The target was a DUF2314 domain-containing protein from Cellvibrionales.

Target sequence: MWDDPVLTNIEEHFWENRNGEVEQQKNPETFDIPSKEIRINLKRGQAAKLAFDIQTQDEDGSVQVSGERMWVIVLKKTKGHFLGILDNEPGCIEPGSGYLETGCKLWFKPEHVIGIDNPPMDYLTSSYPNEFST

Starting antibody Fv, numbered sequentially along each chain: VH: QVQLVQSGAEVKKPGASVKVSCKASGYNFTGYNIVWVRQAPGQGLEWMGDLNNYNGETFYSENFKGRVTMTRDTSTSTVYMELSSLRSEDTAVYYCARVGPFSRPTDHWGQGTLVTVSS VL: DIQMTQSPSSLSASVGDRVTITCQASQDLDNEFSWYQQKPGKAPKLLIYYARKLQDGVPSRFSGSGSGQDYTLTISSLQPEDFATYYCLQHAGKPWTFGQGTKLEIK

This is the structural model for those sequences.
């Protein structure tokens, strides 16, 4: 039930989350993220926007890494990490590929959070009834 | 149904101020941010800034910083944009728009408010 | 500021034509990119979000493609109601910036 948090890396999992604090430092004029206090205090049912670097392979065998910003619904926090459920369809991956798709669970840290949203409870219960019930 | 209903057209003289209202209905007002976009006659769209309806925080385009103020009244589900020190170049249609859920930047727009600045 | 270069600025086409409009950004947008349609006297209407996802109620003849810095809106078979001005928008960084617009006119 409670697993140790495991972050992905692109070499083993073909995707990883970008560090939003680093990206803000690189582009301070055009890239802004929520305060650290807000990011650390995310609650179950809130949404976190994460930046994904996703590795794919073209038909000719060439490797591509594409950036996508997607939303993750927060399920719980443990050991300084959040467990969440991906609430976007990755645009650069074929559905059913198995390594990153809507509804999969993933771990992330406060430093990965680049945006926050508060989806309505009826959206959560209809979309993820195994995780949210009323 | 989500609706954004803006205040009526305004005619102003240079140096005056204008305050445009945008009344929201059909959704949880504090759960969605509002952006303001203007369009001068025959011209393109220009983002002015945004307002976080939950906490009142704002971010303004540098083109309007010092002249624009965006506020909200959560009790009436209404947002306001005030532009001061008006010039003839500020003649435009001003739109409020809701930031949509999950990276839809503007999924619903107000009808627009024409502000005419003339001497 | 993220620069958005939209082309062409105007385009003449006939009903039934396939039409493409492009936008180029000065940096990677991570698919934080949208397409809008605007008719005279009306507010803009969202067509495409996440660079390629079709907004509800928008006809399937509209499609978006591209990633990184280069994005394309395609209308596969132009209809009379599609004559309008089209704008791209980046919302990957503030200030948000629109492309200059493409006026699509009947030939």
């Amino acid at each position: 039930m409670w697993d140790d948090p495991v972050l992905t890396n692109i070499e083993e999992h073909f995707w990883e989350n970008r560090n939003g604090e680093v990206e803000q430092q690189k582009n301070p004029e055009t890239f802004d993220i929520p305060s650290k206090e807000i990011r650390i205090n995310l609650k179950r049912g809130q949404a976190a926007k994460l930046a994904f670097d996703i590795q794919t392979q073209d038909e000719d065998g060439s490797v591509q890494v594409s950036g996508e910003r997607m939303w993750v619904i927060v399920l719980k926090k443990t050991k300084g990490h959040f467990l969440g459920i991906l609430d976007n369809e990755p645009g650069c991956i074929e559905p059913g590929s198995g390594y990153l798709e809507t509804g999969c669970k993933l771990w992330f840290k406060p430093e990965h959070v680049i945006g926050i949203d508060n989806p309505p409870m009826d959206y959560l219960t209809s979309s993820y009834p195994n995780e949210f019930s009323t | 149904q989500v609706q954004l209903v803006q205040s009526g057209a305004e005619v102003k003289k240079p140096g005056a101020s204008v305050k445009v209202s945008c009344k929201a209905s059909g959704y949880n007002f504090t759960g969605y941010n509002i952006v303001w976009v203007r369009q001068a006659p025959g011209q393109g769209l220009e983002w002015m800034g945004d307002l976080n309806n939950y906490n009142g925080e704002t971010f303004y385009s540098e083109n309007f910083k010092g002249r624009v103020t965006m506020t909200r009244d959560t009790s009436t589900s209404t947002v306001y944009m005030e532009l001061s020190s008006l010039r003839s170049e500020d003649t435009a249609v001003y739109y409020c728009a809701r930031v949509g859920p999950f990276s839809r930047p503007t999924d619903h727009w107000g009808q627009g408010t024409l502000v005419t600045v003339s001497s | 500021d993220i620069q958005m270069t939209q082309s062409p600025s105007s385009l003449s086409a006939s009903v039934g034509d396939r039409v493409t409009i492009t936008c180029q950004a000065s940096q990677d947008l991570d698919n934080e990119f949208s397409w809008y349609q605007q008719k005279p006297g009306k507010a803009p209407k969202l067509l495409i979000y996440y660079a390629r996802k079709l907004q509800d109620g928008v006809p399937s003849r509209f499609s978006g493609s591209g990633s990184g810095q280069d994005y394309t809106l395609t209308i596969s078979s132009l209809q009379p109601e599609d004559f309008a001005t089209y704008y791209c928008l980046q919302h990957a960084g503030k200030p948000w910036t629109f492309g200059q617009g493409t006026k699509l006119e009947i030939k």

Every structure and outcome here came from computation, and none from a measurement.

## Trial 1: Light-chain Glu32

We began with light-chain E32W, which far underperformed the starting design in silico. In CDR-L1, Glu32 had formed a salt bridge with target Lys49 and rested against target Arg69. Tryptophan put a large, uncharged ring beside those positive side chains, probably a poor match, and the antibody could no longer be placed reliably.

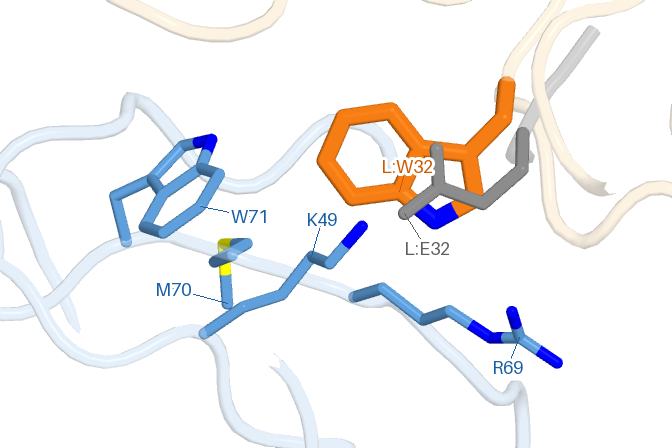
Light-chain E32W, with the old side chain gray, the new one orange, and target Lys49, Arg69, Met70 and Trp71 blue. Only one of the repeated predictions is pictured each time, with dashes for its possible hydrogen bonds; some don't hold up in repeat predictions, and the text doesn't count them.

## Trial 2: Light-chain Gly93

Light-chain G93S underperformed the start by a wide margin in silico. This CDR-L3 glycine had only grazed target Thr30, yet serine left the complex uncertain. That contact hardly explained the result; perhaps the loop needed glycine's backbone freedom.

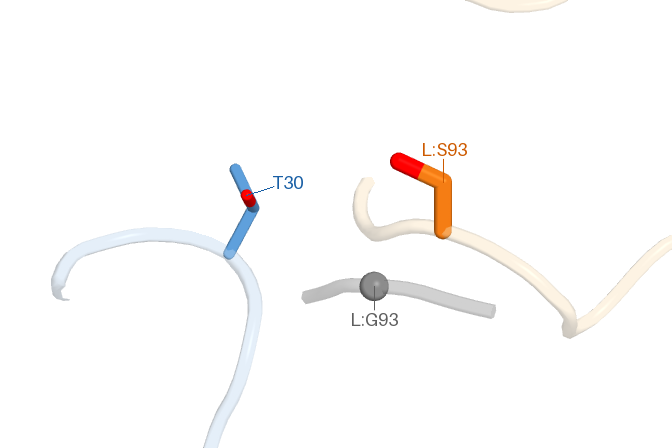
Light-chain G93S beside target Thr30.

## Trial 3: Light-chain Ala92

Next door, light-chain A92Q greatly underperformed the start in silico. The backbone of Ala92 had hydrogen-bonded to target Arg69. Glutamine offered the same backbone groups but gave no dependable pose, so its longer side chain may have crowded the site.

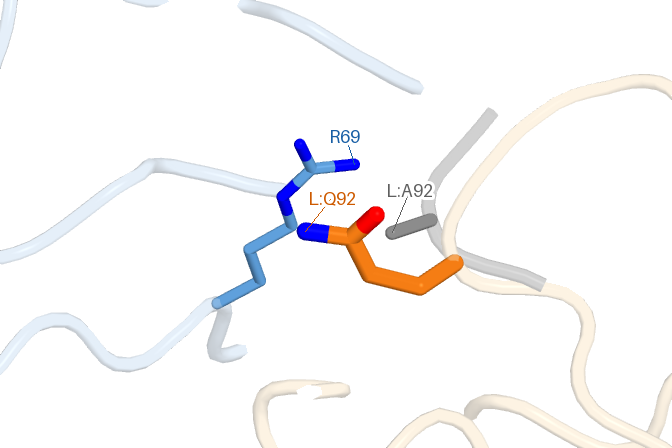
Light-chain A92Q beside target Arg69.

## Trial 4: Light-chain Glu32 and Gly93

With light-chain E32M + G93I, the antibody far underperformed the start in silico and had no settled position. Methionine could not replace the salt bridge to target Lys49, while isoleucine added bulk near target Thr30. Given the earlier trials, either could have been responsible.

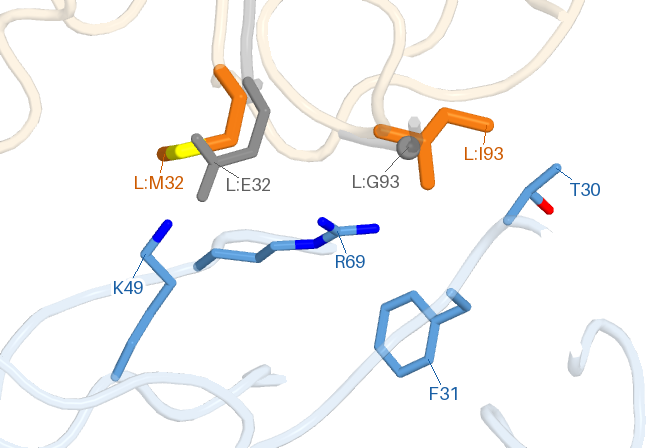
Light-chain E32M + G93I with target Thr30, Phe31, Lys49 and Arg69.

## Trial 5: Heavy-chain Thr30, light-chain Lys53

Heavy-chain T30A + light-chain K53R underperformed the start in silico. Heavy-chain Thr30, in CDR-H1, had made no consistent contact, whereas Lys53, in CDR-L2, had paired with target Glu89. Arginine kept the charge, but the pose became doubtful. Its different shape might have mattered, though the alanine could not be ruled out.

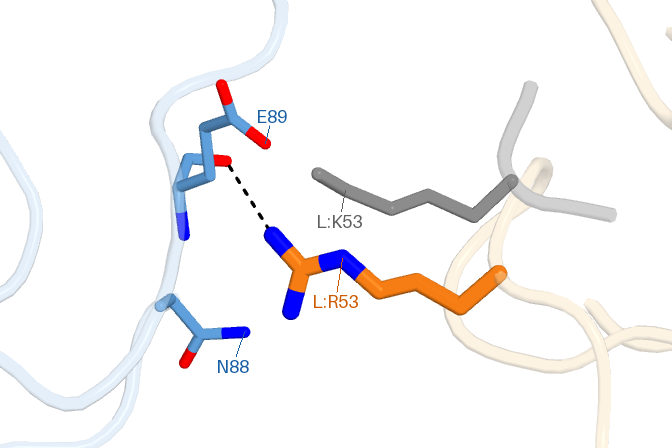
Light-chain K53R with target Asn88 and Glu89.

## Trial 6: Light-chain Gln27 and Asn31

Light-chain Q27N + N31S roughly matched the start in silico and was not kept. Both CDR-L1 positions touched the target only lightly. Position 27 shifted from target Thr30 to target Asn27, and position 31 still brushed target Gly67 and Glu68, so little seemed to change.

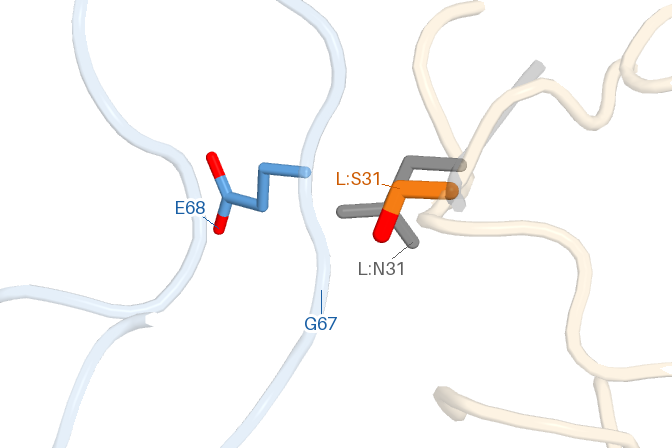
Light-chain N31S with target Gly67 and Glu68.

## Trial 7: Heavy-chain Ser103, light-chain Asn31

Next came heavy-chain S103F + light-chain N31D, which far underperformed the start in silico. Ser103, in CDR-H3, had hydrogen-bonded to target Trp71, and Asn31 had lain near target Glu68. No trustworthy complex emerged. The phenyl ring may have been too bulky, or the aspartate may have repelled Glu68.

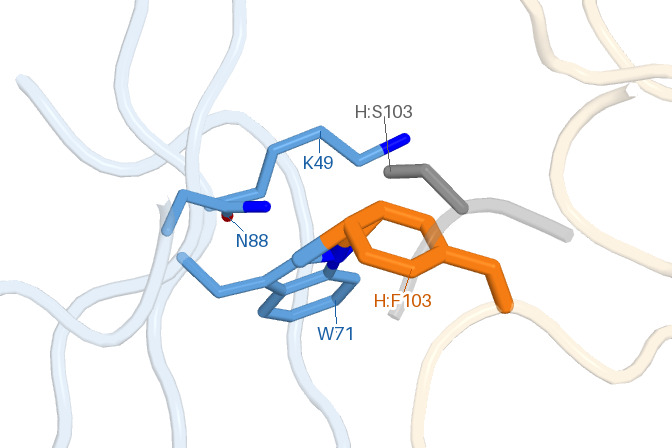
Heavy-chain S103F with target Lys49, Trp71 and Asn88.

## Trial 8: Heavy-chain Gly31 and Ser103

Heavy-chain G31I + S103N far outperformed the start in silico and became the best design so far. In CDR-H1, position 31 traded a glancing contact with target Asp117 for one with Tyr123. Asn103 gave up serine's hydrogen bond to target Trp71 and made no lasting contact.

Elsewhere, heavy-chain Phe102 gained packing against target Ala47. Light-chain Asn31 settled against target Glu68 and hydrogen-bonded to the backbone of target Arg69, while light-chain Asp30 lost its backbone bond there. The benefit may therefore have come from the interface resettling, and neither substitution could be credited alone.

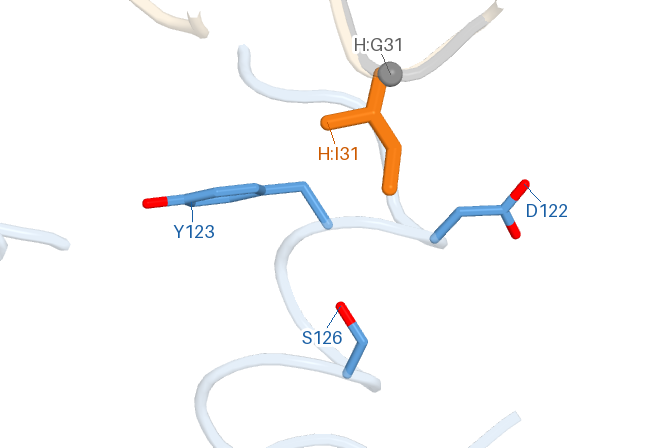
Heavy-chain G31I with target Asp122, Tyr123 and Ser126, the old binder laid onto the new pose.

## Trial 9: Heavy-chain Phe102 and Pro105

In CDR-H3, heavy-chain F102P + P105E greatly underperformed the best design so far in silico. Phe102 had covered a largely hydrophobic target patch including Ala47, Trp71, Ile73, Pro119 and Tyr123. Pro102 offered only a backbone hydrogen bond to target Asn88, and position 105 stayed disengaged. Heavy-chain Arg104 moved against target Trp71, while light-chain Asn31 lost its bond to target Arg69. Removing the aromatic ring seemed the likeliest cause.

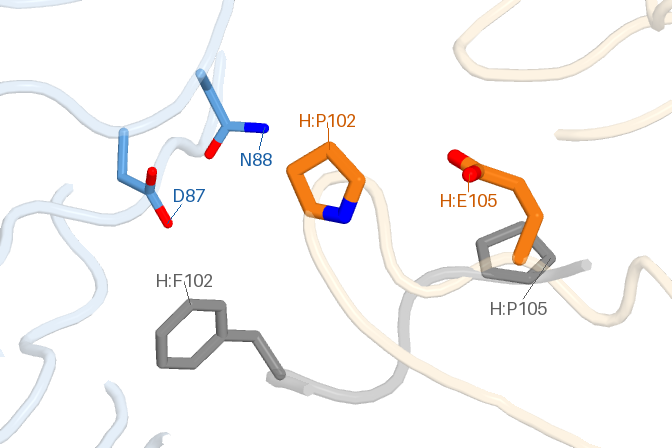
Heavy-chain F102P + P105E with target Asp87 and Asn88, the old binder laid onto the new pose.

## Trial 10: Light-chain Lys53

On its own, light-chain K53Q underperformed the best design so far in silico. Lysine had held target Glu89 through a salt bridge and a hydrogen bond to its backbone. Glutamine kept neither, and light-chain Asn31 lost its bond to target Arg69. This suggested that positive charge mattered here.

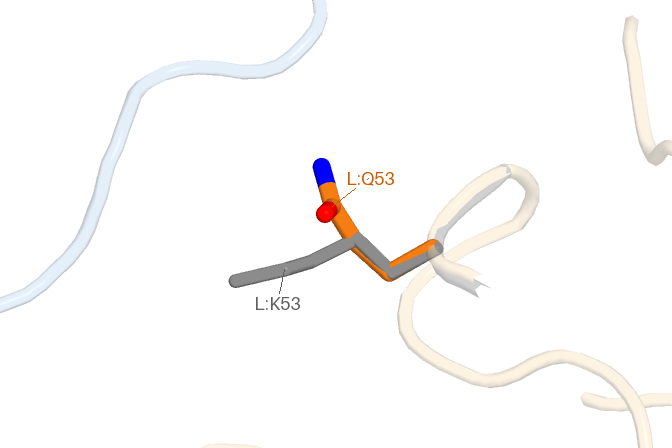
Light-chain K53Q, the old binder laid onto the new pose.

## Trial 11: Light-chain Gln27 and Tyr50

Light-chain Q27V + Y50S underperformed the best design so far in silico. Gln27 had grazed target Thr30, and Tyr50, in CDR-L2, target Asn88. Both contacts faded, and heavy-chain Phe102 came away from target Ala47, Trp71 and Ile73. One or both original residues may have helped orient the antibody.

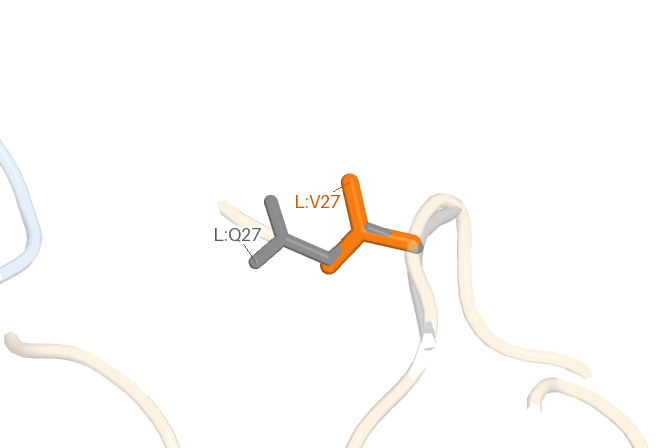
Light-chain Q27V, the old binder laid onto the new pose.

## Trial 12: Light-chain Leu29

Light-chain L29I outperformed the best design so far in silico and was carried forward. Leucine and isoleucine both just brushed target Arg69, so the contacts offered no explanation. Branching nearer the backbone may have steadied CDR-L1.

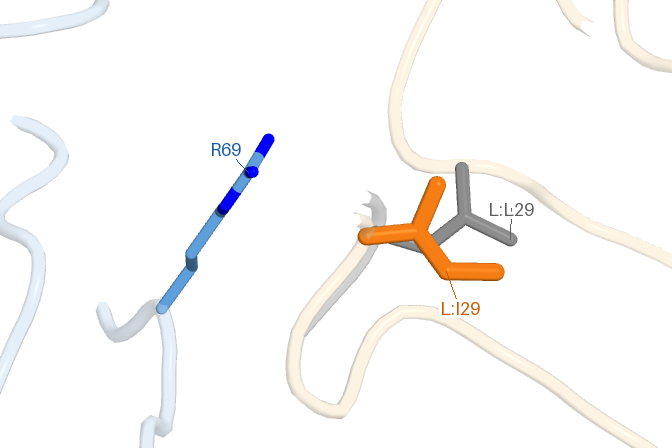
Light-chain L29I beside target Arg69.

## Trial 13: Heavy-chain Pro101, light-chain Arg52

Together, heavy-chain P101V + light-chain R52L outperformed the best design so far in silico, and both were kept. Val101, in CDR-H3, still lay against target Tyr123, although heavy-chain Phe102 lost that contact. Leu52, in CDR-L2, covered target Gly91 and Cys92 as arginine had. Leucine perhaps suited that uncharged surface better, but the contacts did not identify which substitution helped.

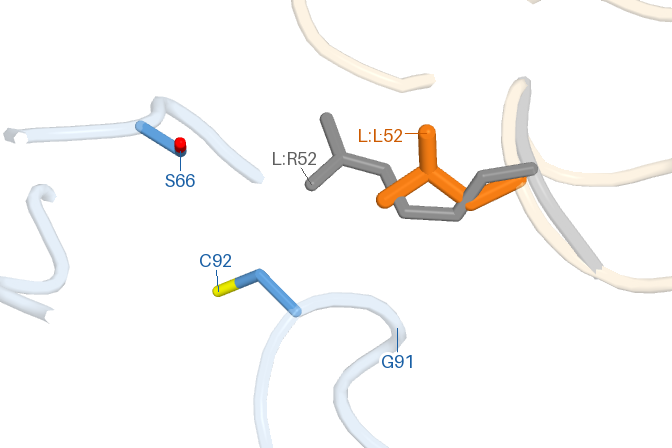
Light-chain R52L with target Ser66, Gly91 and Cys92.

## Trial 14: Light-chain Tyr50 and Leu52

Light-chain Y50Q + L52R underperformed the best design so far in silico. By now Tyr50 was hydrogen-bonding to target Asn88, whereas glutamine merely skimmed Asn88 and Glu89. Arg52 retained the packing against target Gly91 and Cys92. Heavy-chain Ile31 reached target Pro120, but heavy-chain Arg104 lost its hold on target Asp87, including a salt bridge. The lost polar contacts plausibly outweighed the gain.

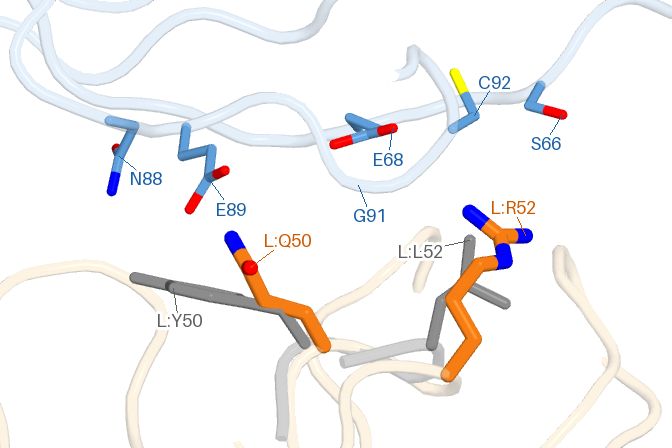
Light-chain Y50Q + L52R with target Asn88, Glu89, Gly91 and Cys92.

## Trial 15: Heavy-chain Ile31, light-chain Leu52

With heavy-chain I31T + light-chain L52D, the antibody far underperformed the best design so far in silico. Ile31 had rested on target Tyr123, and Leu52 on target Gly91 and Cys92. Their polar replacements yielded no reliable pose. Burying aspartate's charge could have been costly, as could shrinking the nonpolar contact with tyrosine.

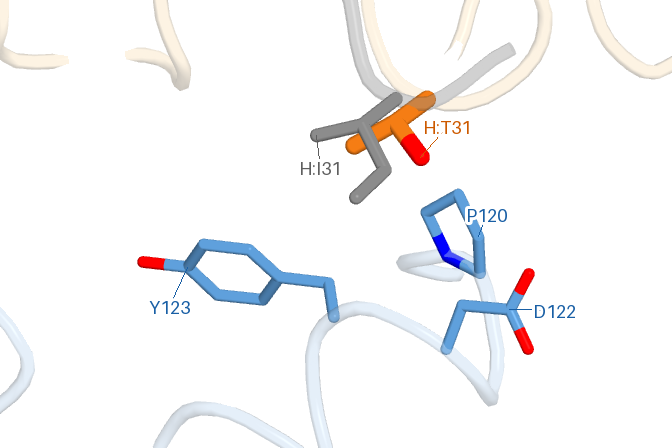
Heavy-chain I31T with target Pro120, Asp122 and Tyr123, the variant laid onto the earlier design's pose.

## Trial 16: Heavy-chain Phe102, light-chain Asp28

Heavy-chain F102W + light-chain D28W underperformed the best design so far in silico. Trp28, in CDR-L1, preserved a backbone hydrogen bond to target Arg69. Trp102 kept the hydrophobic patch and added hydrogen bonding to target Asp87, but heavy-chain Arg104 lost its contacts with that aspartate. The larger ring may have displaced a better partner.

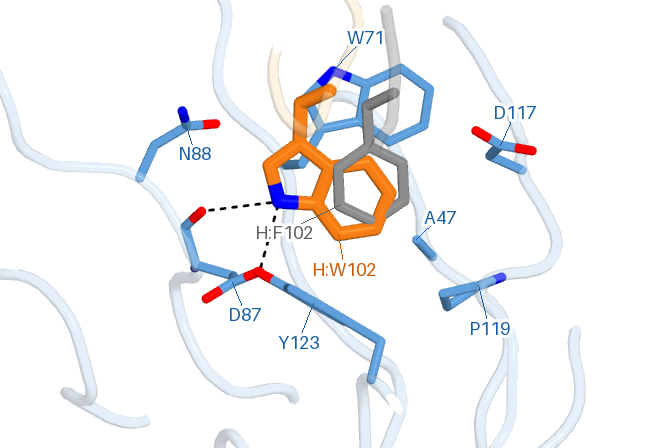
Heavy-chain F102W with target Ala47, Trp71, Asp87, Asp117 and Pro119.

## Trial 17: Heavy-chain Tyr54

Heavy-chain Y54F ran about level with the best design so far in silico and was not adopted. Either ring at this CDR-H2 position lay against target Pro120, suggesting that the hydroxyl contributed little.

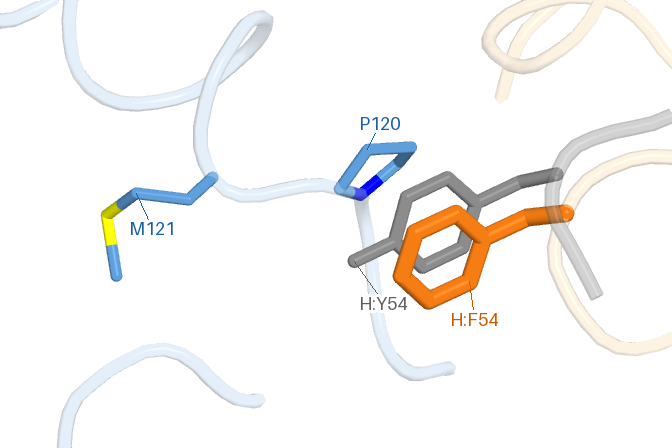
Heavy-chain Y54F with target Pro120 and Met121.

## What the predictions favored

The overall best design came from trial 13 and far outperformed the start in silico, with a confidently predicted interface. It carried heavy-chain G31I + P101V + S103N and light-chain L29I + R52L.

Final sequence: VH: QVQLVQSGAEVKKPGASVKVSCKASGYNFTIYNIVWVRQAPGQGLEWMGDLNNYNGETFYSENFKGRVTMTRDTSTSTVYMELSSLRSEDTAVYYCARVGVFNRPTDHWGQGTLVTVSS VL: DIQMTQSPSSLSASVGDRVTITCQASQDIDNEFSWYQQKPGKAPKLLIYYALKLQDGVPSRFSGSGSGQDYTLTISSLQPEDFATYYCLQHAGKPWTFGQGTKLEIK

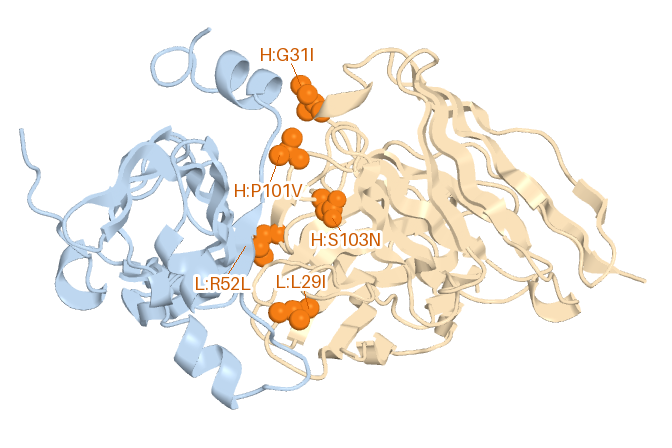
The final complex, with the target pale blue, the binder pale orange, and side chains that differ from the start as orange spheres.

On the heavy chain, the predictions favored phenylalanine at 102 for the hydrophobic patch around target Trp71, and arginine at 104 for target Asp87. Nonpolar residues at 31 and 101 met target Tyr123, and an aromatic ring at 54 met target Pro120.

On the light chain, they favored complementary charges: acidic Asp30 and Glu32 facing target Arg18, Lys49 and Arg69, and Lys53 facing target Glu89. Light-chain Asn31 and Tyr50 supplied hydrogen bonds, isoleucine was preferred at 29, and leucine at 52 covered target Gly91 and Cys92, though it was never tested alone.

The predictions argued against enlarging light-chain Ala92 or Gly93, or removing the charge at light-chain 32 or 53. Less certainly, because these substitutions came in pairs, they disfavored aspartate at light-chain 31 or 52, a bulky ring at heavy-chain 103, and either proline or tryptophan in place of heavy-chain Phe102.